The target is a CZB domain-containing protein from Alphaproteobacteria. Its binding site is a helical surface that mixes charged side chains with nonpolar patches.

Target sequence: MHERDLLAQVQAAIGAHGAWKLKLSTAVSTGRSDDEPASVCRDDLCRFGVWLHGPDIDPATRESKPYQVIRRLHAEFHQCAGAVLDLVKRGDQARARAFLEGEYTDRSATLIRALTLWKSELQAASELA

Starting binder, a 77-residue minibinder: NEAEEIIEELKKLIKSILDKFYDKIEENTDKKNRRRSKENKGNEEEEDEEEEEELEMVMKFMKFIFKLIKKLKKKLQ

Co-folded model of the target and the binder:
Amino acid sequence: MHERDLLAQVQAAIGAHGAWKLKLSTAVSTGRSDDEPASVCRDDLCRFGVWLHGPDIDPATRESKPYQVIRRLHAEFHQCAGAVLDLVKRGDQARARAFLEGEYTDRSATLIRALTLWKSELQAASELA
Amino acid sequence: NEAEEIIEELKKLIKSILDKFYDKIEENTDKKNRRRSKENKGNEEEEDEEEEEELEMVMKFMKFIFKLIKKLKKKLQ
Repeated sequence: MHERDLLAQVQAAIGAHGAWKLKLSTAVSTGRSDDEPASVCRDDLCRFGVWLHGPDIDPATRESKPYQVIRRLHAEFHQCAGAVLDLVKRGDQARARAFLEGEYTDRSATLIRALTLWKSELQAASELA
Repeated sequence: NEAEEIIEELKKLIKSILDKFYDKIEENTDKKNRRRSKENKGNEEEEDEEEEEELEMVMKFMKFIFKLIKKLKKKLQ
């Protein structure tokens, strides 16, 4: 695996997953979403998730601490995003708002922190080459 | 040579520090999951602030070490 490909995937993941708060906030405010909770809660349908679960990642990366931790945090992020949408679809906007501002925000921030550290490590390592 | 050994030791050091930080993230996530189960909110906000501060320190230290490694490699050439 090329380290440039790994860095590119991690960098894209930060942007993609950072944008979900606005999308979910809009869904909570309007009571509507084109996204399905059953799909959003899965960690293997987004571009980053397809890559994480796909065959392109070399064994050393699969066994690395950042990969293992981020794979877990990414799954937990999607579970929370799906839970927000489920509450929206049930018409429980008060609980959806509370969950969005509480647990979802915590898990989103945690995932972004881990991805940011991994991106920084990969960038620094690539500059040594 | 000794300079290359120092560079490899610095790389091992930063990897160890980074791996320990990822372990802390998982441990804190596990603590939060247990608290939500028990319906008690302890000091989660304080722990989040600590983790964010630690992340900033770890990233600064990592950047410093990689800059040092880069300077050492440059002087060896």

The site spans target residues K65 to E76 and E101 to L128, and the binder meets it with two helices. All structures here are predicted, and every binding outcome is computed from them rather than measured. Each variant is built on and compared with the template, the best design so far.

## Variant 1: position 23

D23->S replaces a first-helix aspartate that packs against target K65 and forms a salt bridge with it. Predicted affinity is essentially unchanged, and the template stays. Serine hydrogen-bonds to K65 while binder E26 picks up a salt bridge to it, which may offset the lost charge.

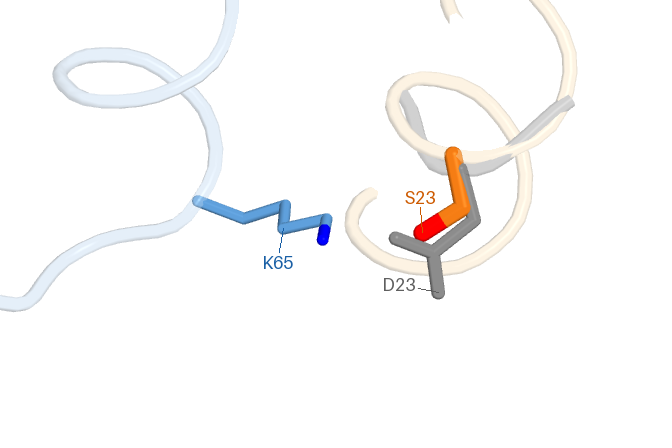
D23->S beside target K65, with the old side chain in gray, the new one in orange and target residues in blue. Dashes in these pictures mark polar contacts in a single prediction; the text counts only contacts that most of the models share.

## Variant 2: positions 22, 26 and 36

Y22->T + E26->I + R36->Y alters the first helix. Y22 lies against target K65, P66, V69, A114 and L117 and hydrogen-bonds to the backbone of A114 and W118. E26 pairs with target R72, and R36 with E103 and D106.

The combination is predicted to weaken binding greatly and is dropped. Threonine reaches only K65 and V69, while I26 and Y36 keep contact but form no salt bridges. Losing the broadly packed ring is a plausible cause, though the mutations cannot be separated here.

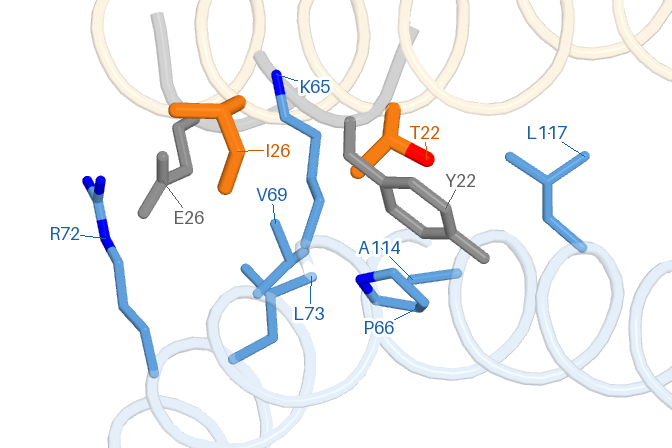
Y22->T and E26->I among target K65, P66, V69, R72, L73, A114 and L117.

## Variant 3: position 32

K32->L removes a first-helix lysine lying near the like charge of target R113. Predicted affinity increases, and this variant becomes the template. Leucine packs against target D106 and R107, so the gain probably comes from trading repulsion for contact with the carbon portions of those side chains.

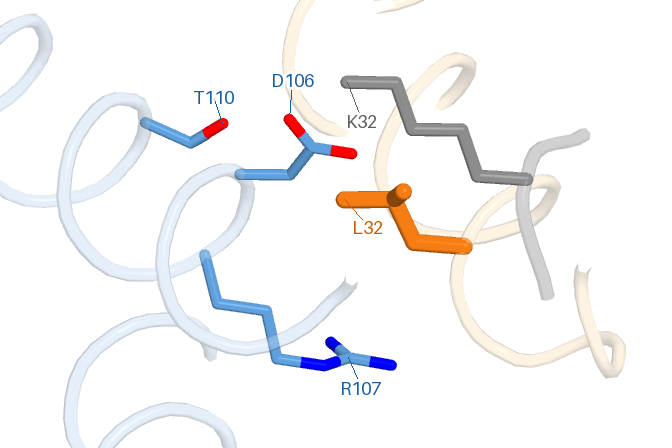
K32->L near target D106, R107 and T110.

## Variant 4: position 59

M59->I changes a second-helix methionine resting on target T116, L117 and S120. The variant is predicted to bind about as well as the template and is not kept. The shorter isoleucine touches only S120, suggesting that methionine's extra reach matters little here.

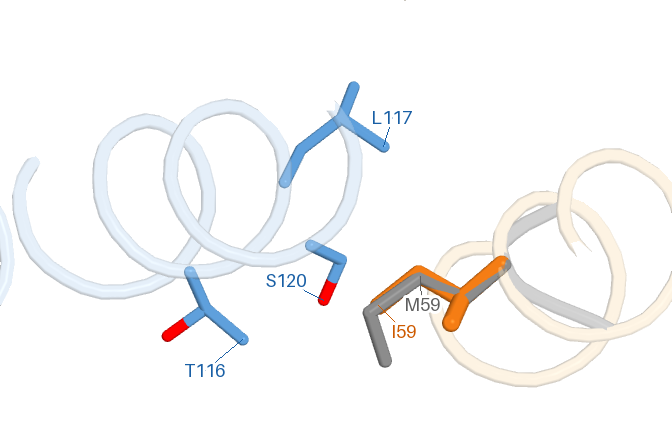
M59->I facing target T116, L117 and S120.

## Variant 5: position 33

N33->K replaces a first-helix asparagine that hydrogen-bonds to target R107. Predicted affinity barely moves, so the template stands. Lysine loses the bond and sits near the arginine's like charge. New contacts from binder Y22 to target W118 and E121 may compensate.

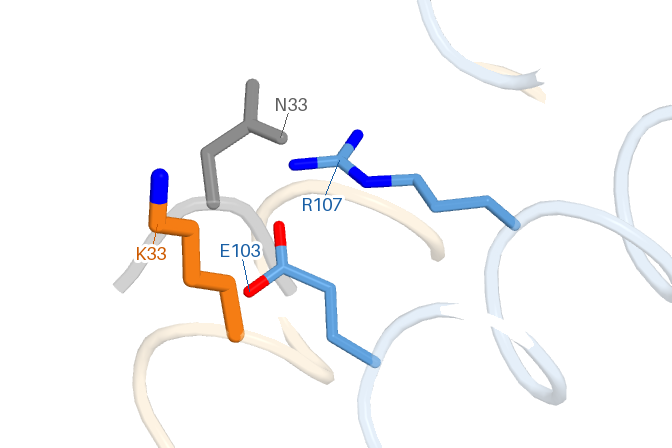
N33->K near target E103 and R107, with the old binder laid onto the new pose.

## Variant 6: positions 22, 32 and 69

In Y22->R + L32->I + I69->L, the original residues touch the target's patch around V69 and L117, its D106 and R107, and its L128, respectively. Predicted affinity decreases sharply, and the variant is discarded. The model cannot place the binder reliably, so no new contacts can be read. A charge in place of the Y22 ring is a reasonable suspect, but either other mutation could contribute.

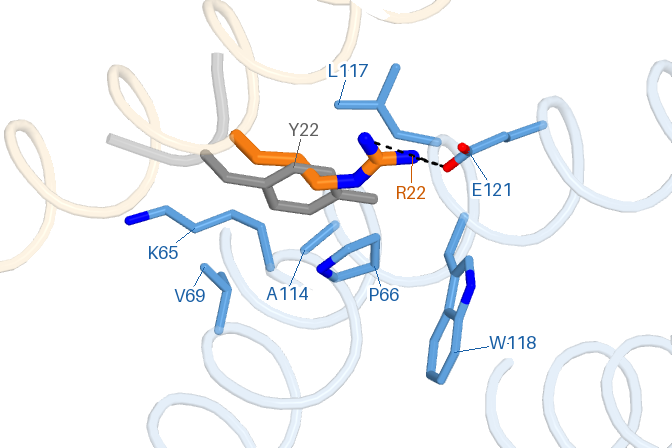
Y22->R with target K65, P66, V69, A114, L117, W118 and E121.

## Variant 7: positions 18, 55 and 66

L18->R + L55->I + F66->L changes nonpolar residues on both helices. L18 contacts target L117 and E121, L55 lies across R113, T116 and L117, and F66 covers A124, A125 and L128.

This variant is predicted to bind far worse and is set aside. R18 forms a salt bridge with target E121 but leaves L117, I55 only grazes R113, and L66 retains just A124. The combined loss of nonpolar packing likely outweighs the new charge pair.

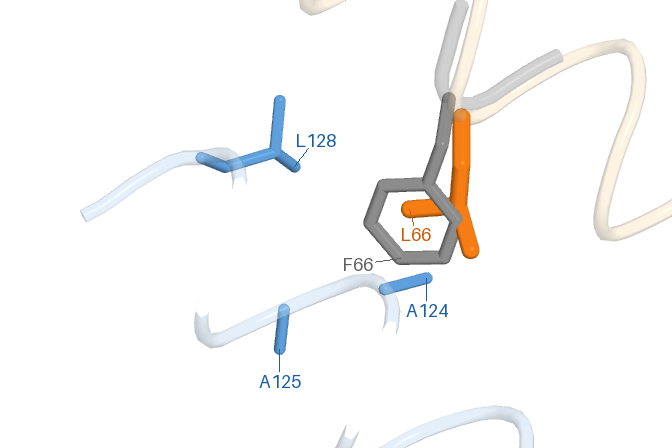
F66->L opposite target A124, A125 and L128.

## Variant 8: positions 29, 65 and 66

T29->N + I65->L + F66->Y also involves both helices. T29 touches target L73, binder I65 has no consistent partner, and F66 covers target A124, A125 and L128.

Binding is predicted to stay about level, and the template is retained. N29 adds hydrogen bonds to target E76 and R107, Y66 adds one to E121, and L65 remains out of contact. Losses elsewhere, including the salt bridge from binder D48 to target R113, may cancel these gains.

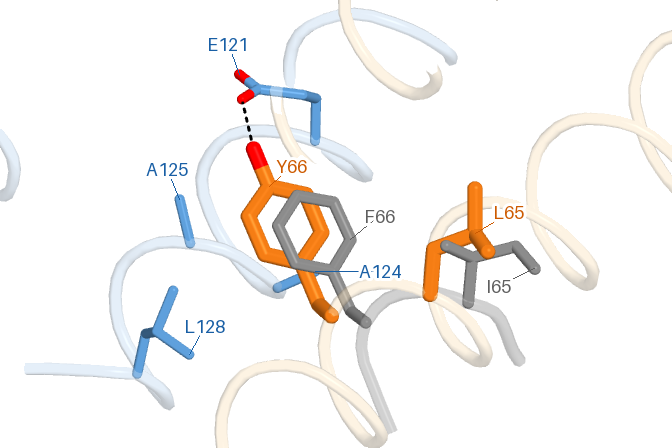
F66->Y and I65->L near target E121, A124, A125 and L128.

## Variant 9: position 62

M62->I replaces a second-helix methionine that packs against target S120 and E121. The mutation is predicted to weaken binding and is rejected. Isoleucine makes no lasting contact, probably because its short, branched side chain cannot span the gap.

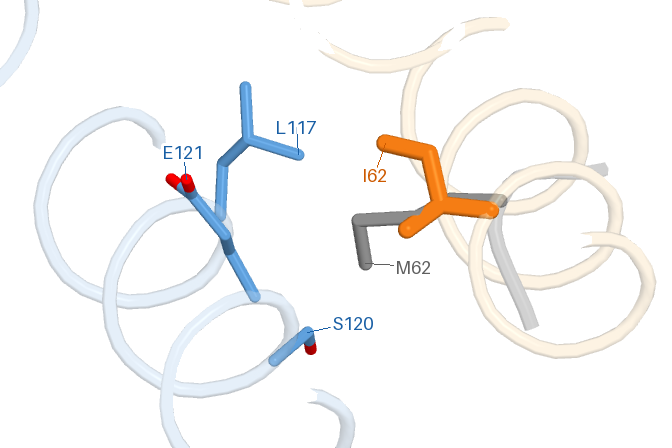
M62->I across from target L117, S120 and E121.

## Variant 10: positions 26, 36 and 51

E26->H + R36->L + E51->D changes residues that form salt bridges: E26 with target K65 and R72, R36 with D106, and E51 with R113. Predicted affinity holds roughly steady, and the template remains. H26 rests on target L73, L36 loses steady contact, and D51 preserves the pairing with R113. The bridges from positions 26 and 36 appear dispensable in this combination.

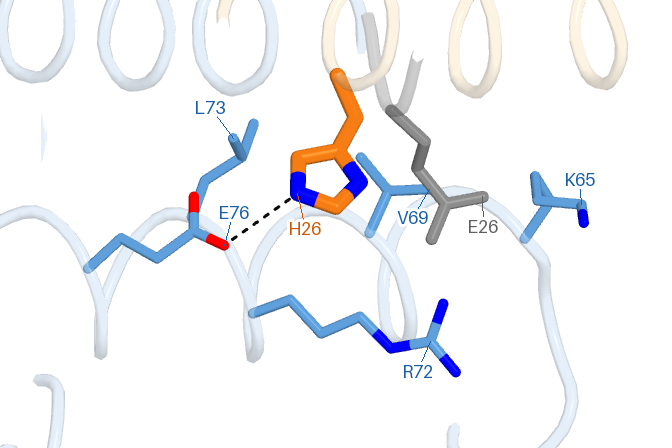
E26->H among target K65, V69, R72, L73 and E76.

## Variant 11: position 48

D48->V removes a second-helix aspartate that pairs with target R113 but lies near the like charge of target D106. Predicted affinity decreases, and the mutation is not kept. Valine scarcely reaches R113. It removes the repulsion, but having no polar group for these charged neighbors apparently costs more.

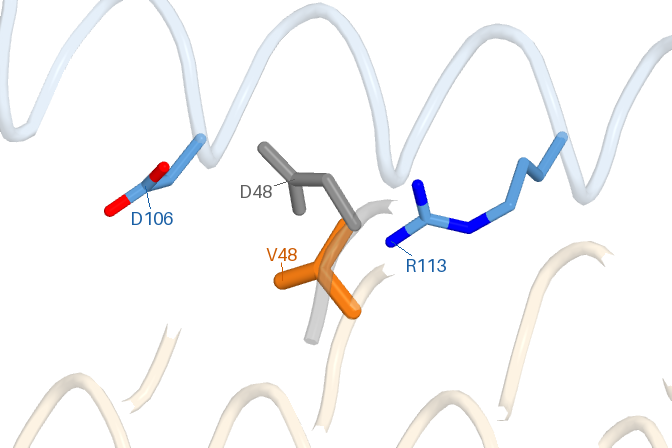
D48->V beside target D106 and R113.

## Variant 12: position 69

I69->Y enlarges a residue late in the second helix that packs against target L128. The result is predicted to bind much worse and is discarded. Tyrosine still touches L128, so the local contacts do not explain the drop. Its bulk may shift the binder, since binder I25 loses target L73 and binder D48 loses target R113.

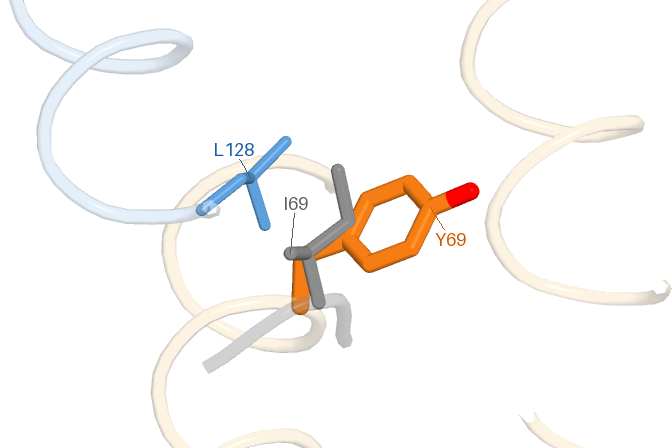
I69->Y at target L128, with the old binder laid onto the new pose.

## Variant 13: position 26

E26->A trims a glutamate that packs against target V69 and forms salt bridges with K65 and R72. No appreciable change in binding is predicted, and the template stays. Alanine only brushes target V69, R72 and L73. As with histidine, the lost bridges seem to matter little, perhaps because water competes for such surface charges.

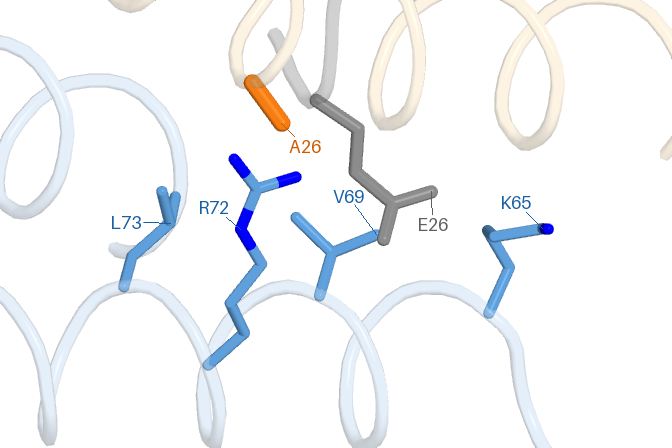
E26->A near target K65, V69, R72 and L73.

## Variant 14: positions 29, 33 and 66

T29->N + N33->K + F66->Y brings together mutations seen earlier. In the template, T29 touches target L73, N33 hydrogen-bonds to R107, and F66 covers A124, A125 and L128.

Together they are predicted to strengthen binding, and all are carried into the new template. N29 hydrogen-bonds to target E76, R107 and T110. K33 now forms a salt bridge with E76 and packs along R107, while Y66 preserves the ring's packing. Neither variant 5 nor variant 8 raised predicted affinity, so the mutations may cooperate, plausibly through N29 and K33 sharing partners one helical turn apart.

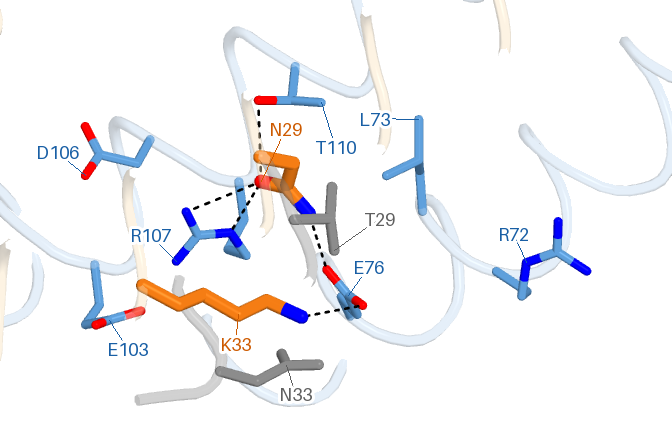
T29->N and N33->K with target R72, L73, E76, E103, D106, R107 and T110.

## Variant 15: position 21

F21->L replaces a first-helix ring that rests on target L117. The variant is predicted to bind worse and is dropped. Leucine still touches L117, but binder E51 loses its salt bridge to target R113 and binder M59 leaves target T116. The larger ring may help hold the second helix in position.

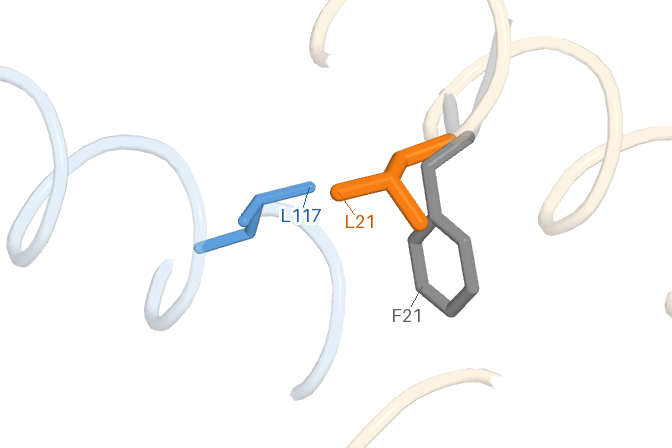
F21->L against target L117.

## Variant 16: position 19

D19->P changes a first-helix aspartate that packs against target K65. Predicted affinity decreases steeply, so the template is kept. Proline hardly touches K65, and binder F21 and L55 both lose target L117. Proline cannot donate a backbone hydrogen bond and probably distorts the helix beside this nonpolar patch.

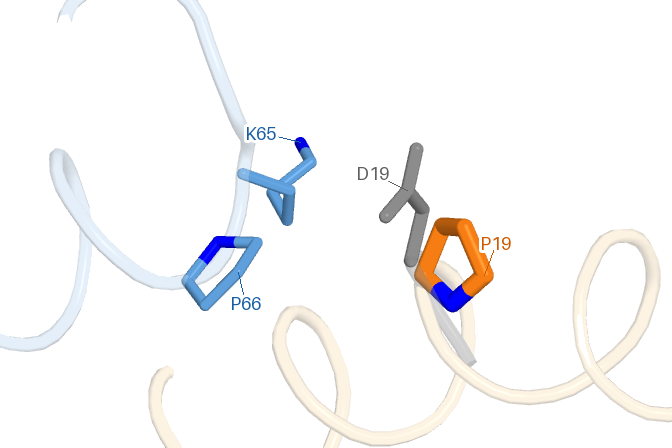
D19->P near target K65 and P66.

## Variant 17: position 23

D23->N removes the charge from the aspartate paired with target K65. Binding is predicted to be much the same, and the mutation is not adopted. Asparagine packs against K65 and hydrogen-bonds to it. As with serine, a neutral polar partner seems sufficient.

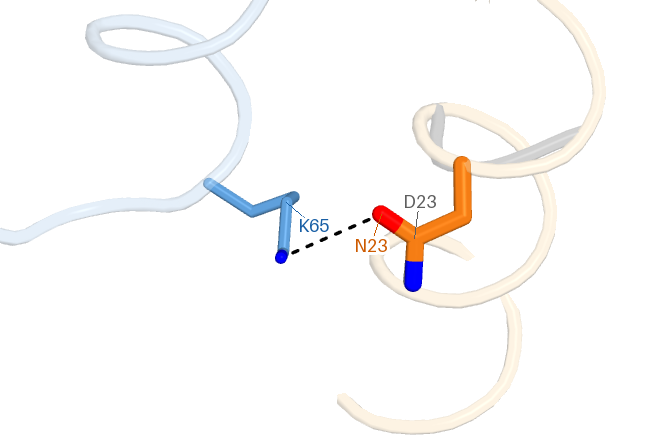
D23->N beside target K65.

## Variant 18: position 36

R36->Y, now on its own, replaces an arginine that lies against target G102 and E103 and pairs with D106. It is predicted to weaken binding and is rejected. Tyrosine keeps the packing and hydrogen-bonds to D106, but binder Y22 loses target W118 and E121. Since leucine was tolerated in variant 10, the lost charge may not be the whole explanation, and the rigid ring may shift the helix.

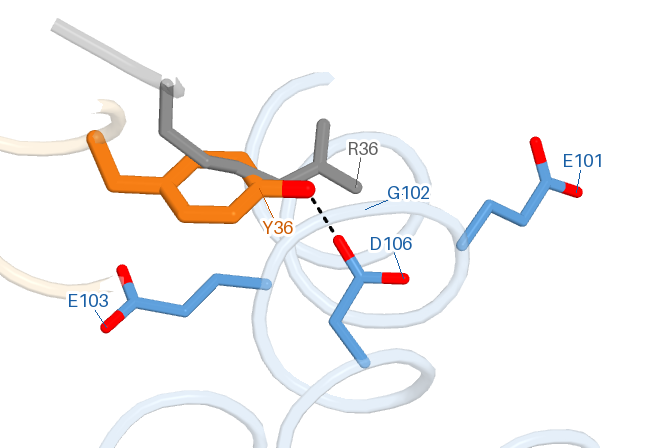
R36->Y with target E101, G102, E103 and D106.

## Variant 19: position 48

D48->H replaces the aspartate that forms a salt bridge with target R113. Predicted affinity increases, and the variant becomes the template. Histidine hydrogen-bonds to both target D106 and R113 and packs against D106. It likely suits this mixed-charge spot because it can donate and accept hydrogen bonds, which valine cannot, without bringing a negative charge near D106.

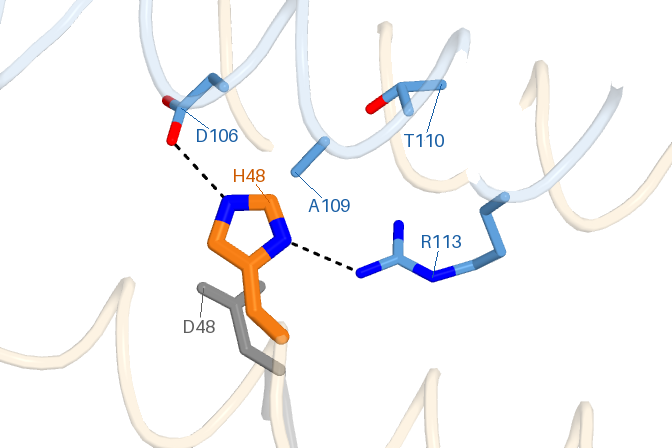
D48->H among target D106, A109, T110 and R113.

## What the target wants from a binder

The best design overall is variant 19, which carries T29->N + K32->L + N33->K + D48->H + F66->Y. Its interface is modelled with confidence, and it is predicted to bind far better than the starting binder.

Final sequence: NEAEEIIEELKKLIKSILDKFYDKIEENNDKLKRRRSKENKGNEEEEHEEEEEELEMVMKFMKFIYKLIKKLKKKLQ

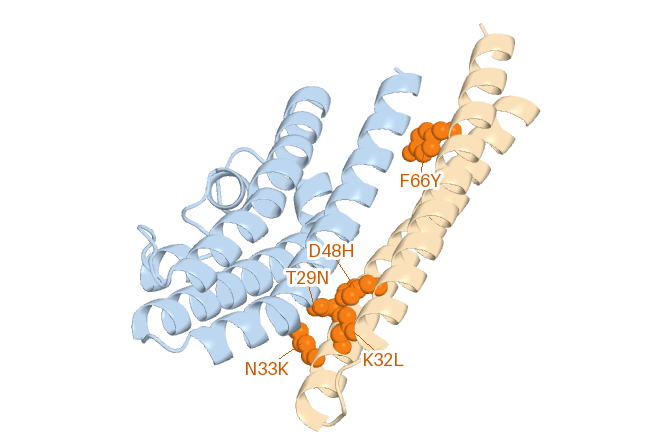
The final complex, with the target in pale blue, the binder in pale orange and side chains that differ from the start as orange spheres.

The predictions favor keeping substantial nonpolar side chains along the target's stretch from L117 to L128. Binder F21 suits target L117, the long M62 reaches S120 and E121, and I69 fits L128 better than tyrosine does. Binder Y22, spanning the patch from target P66 to W118, also appears central, as do L18, L55 and an aromatic ring at 66, although these were changed only in groups.

Around target E76, D106, R107 and R113, the predictions favor side chains matched to the local charges. These are leucine rather than lysine at binder position 32, histidine at 48, and N29 with K33, which were favored together alongside Y66. Binder positions 23, 26 and 59 are more tolerant, and the salt bridges from 23 and 26 appear optional.

The changes to avoid, on these predictions, are proline at 19, leucine at 21, tyrosine at 36 or 69, valine at 48 and isoleucine at 62. Giving up the ring at 22 also looks risky.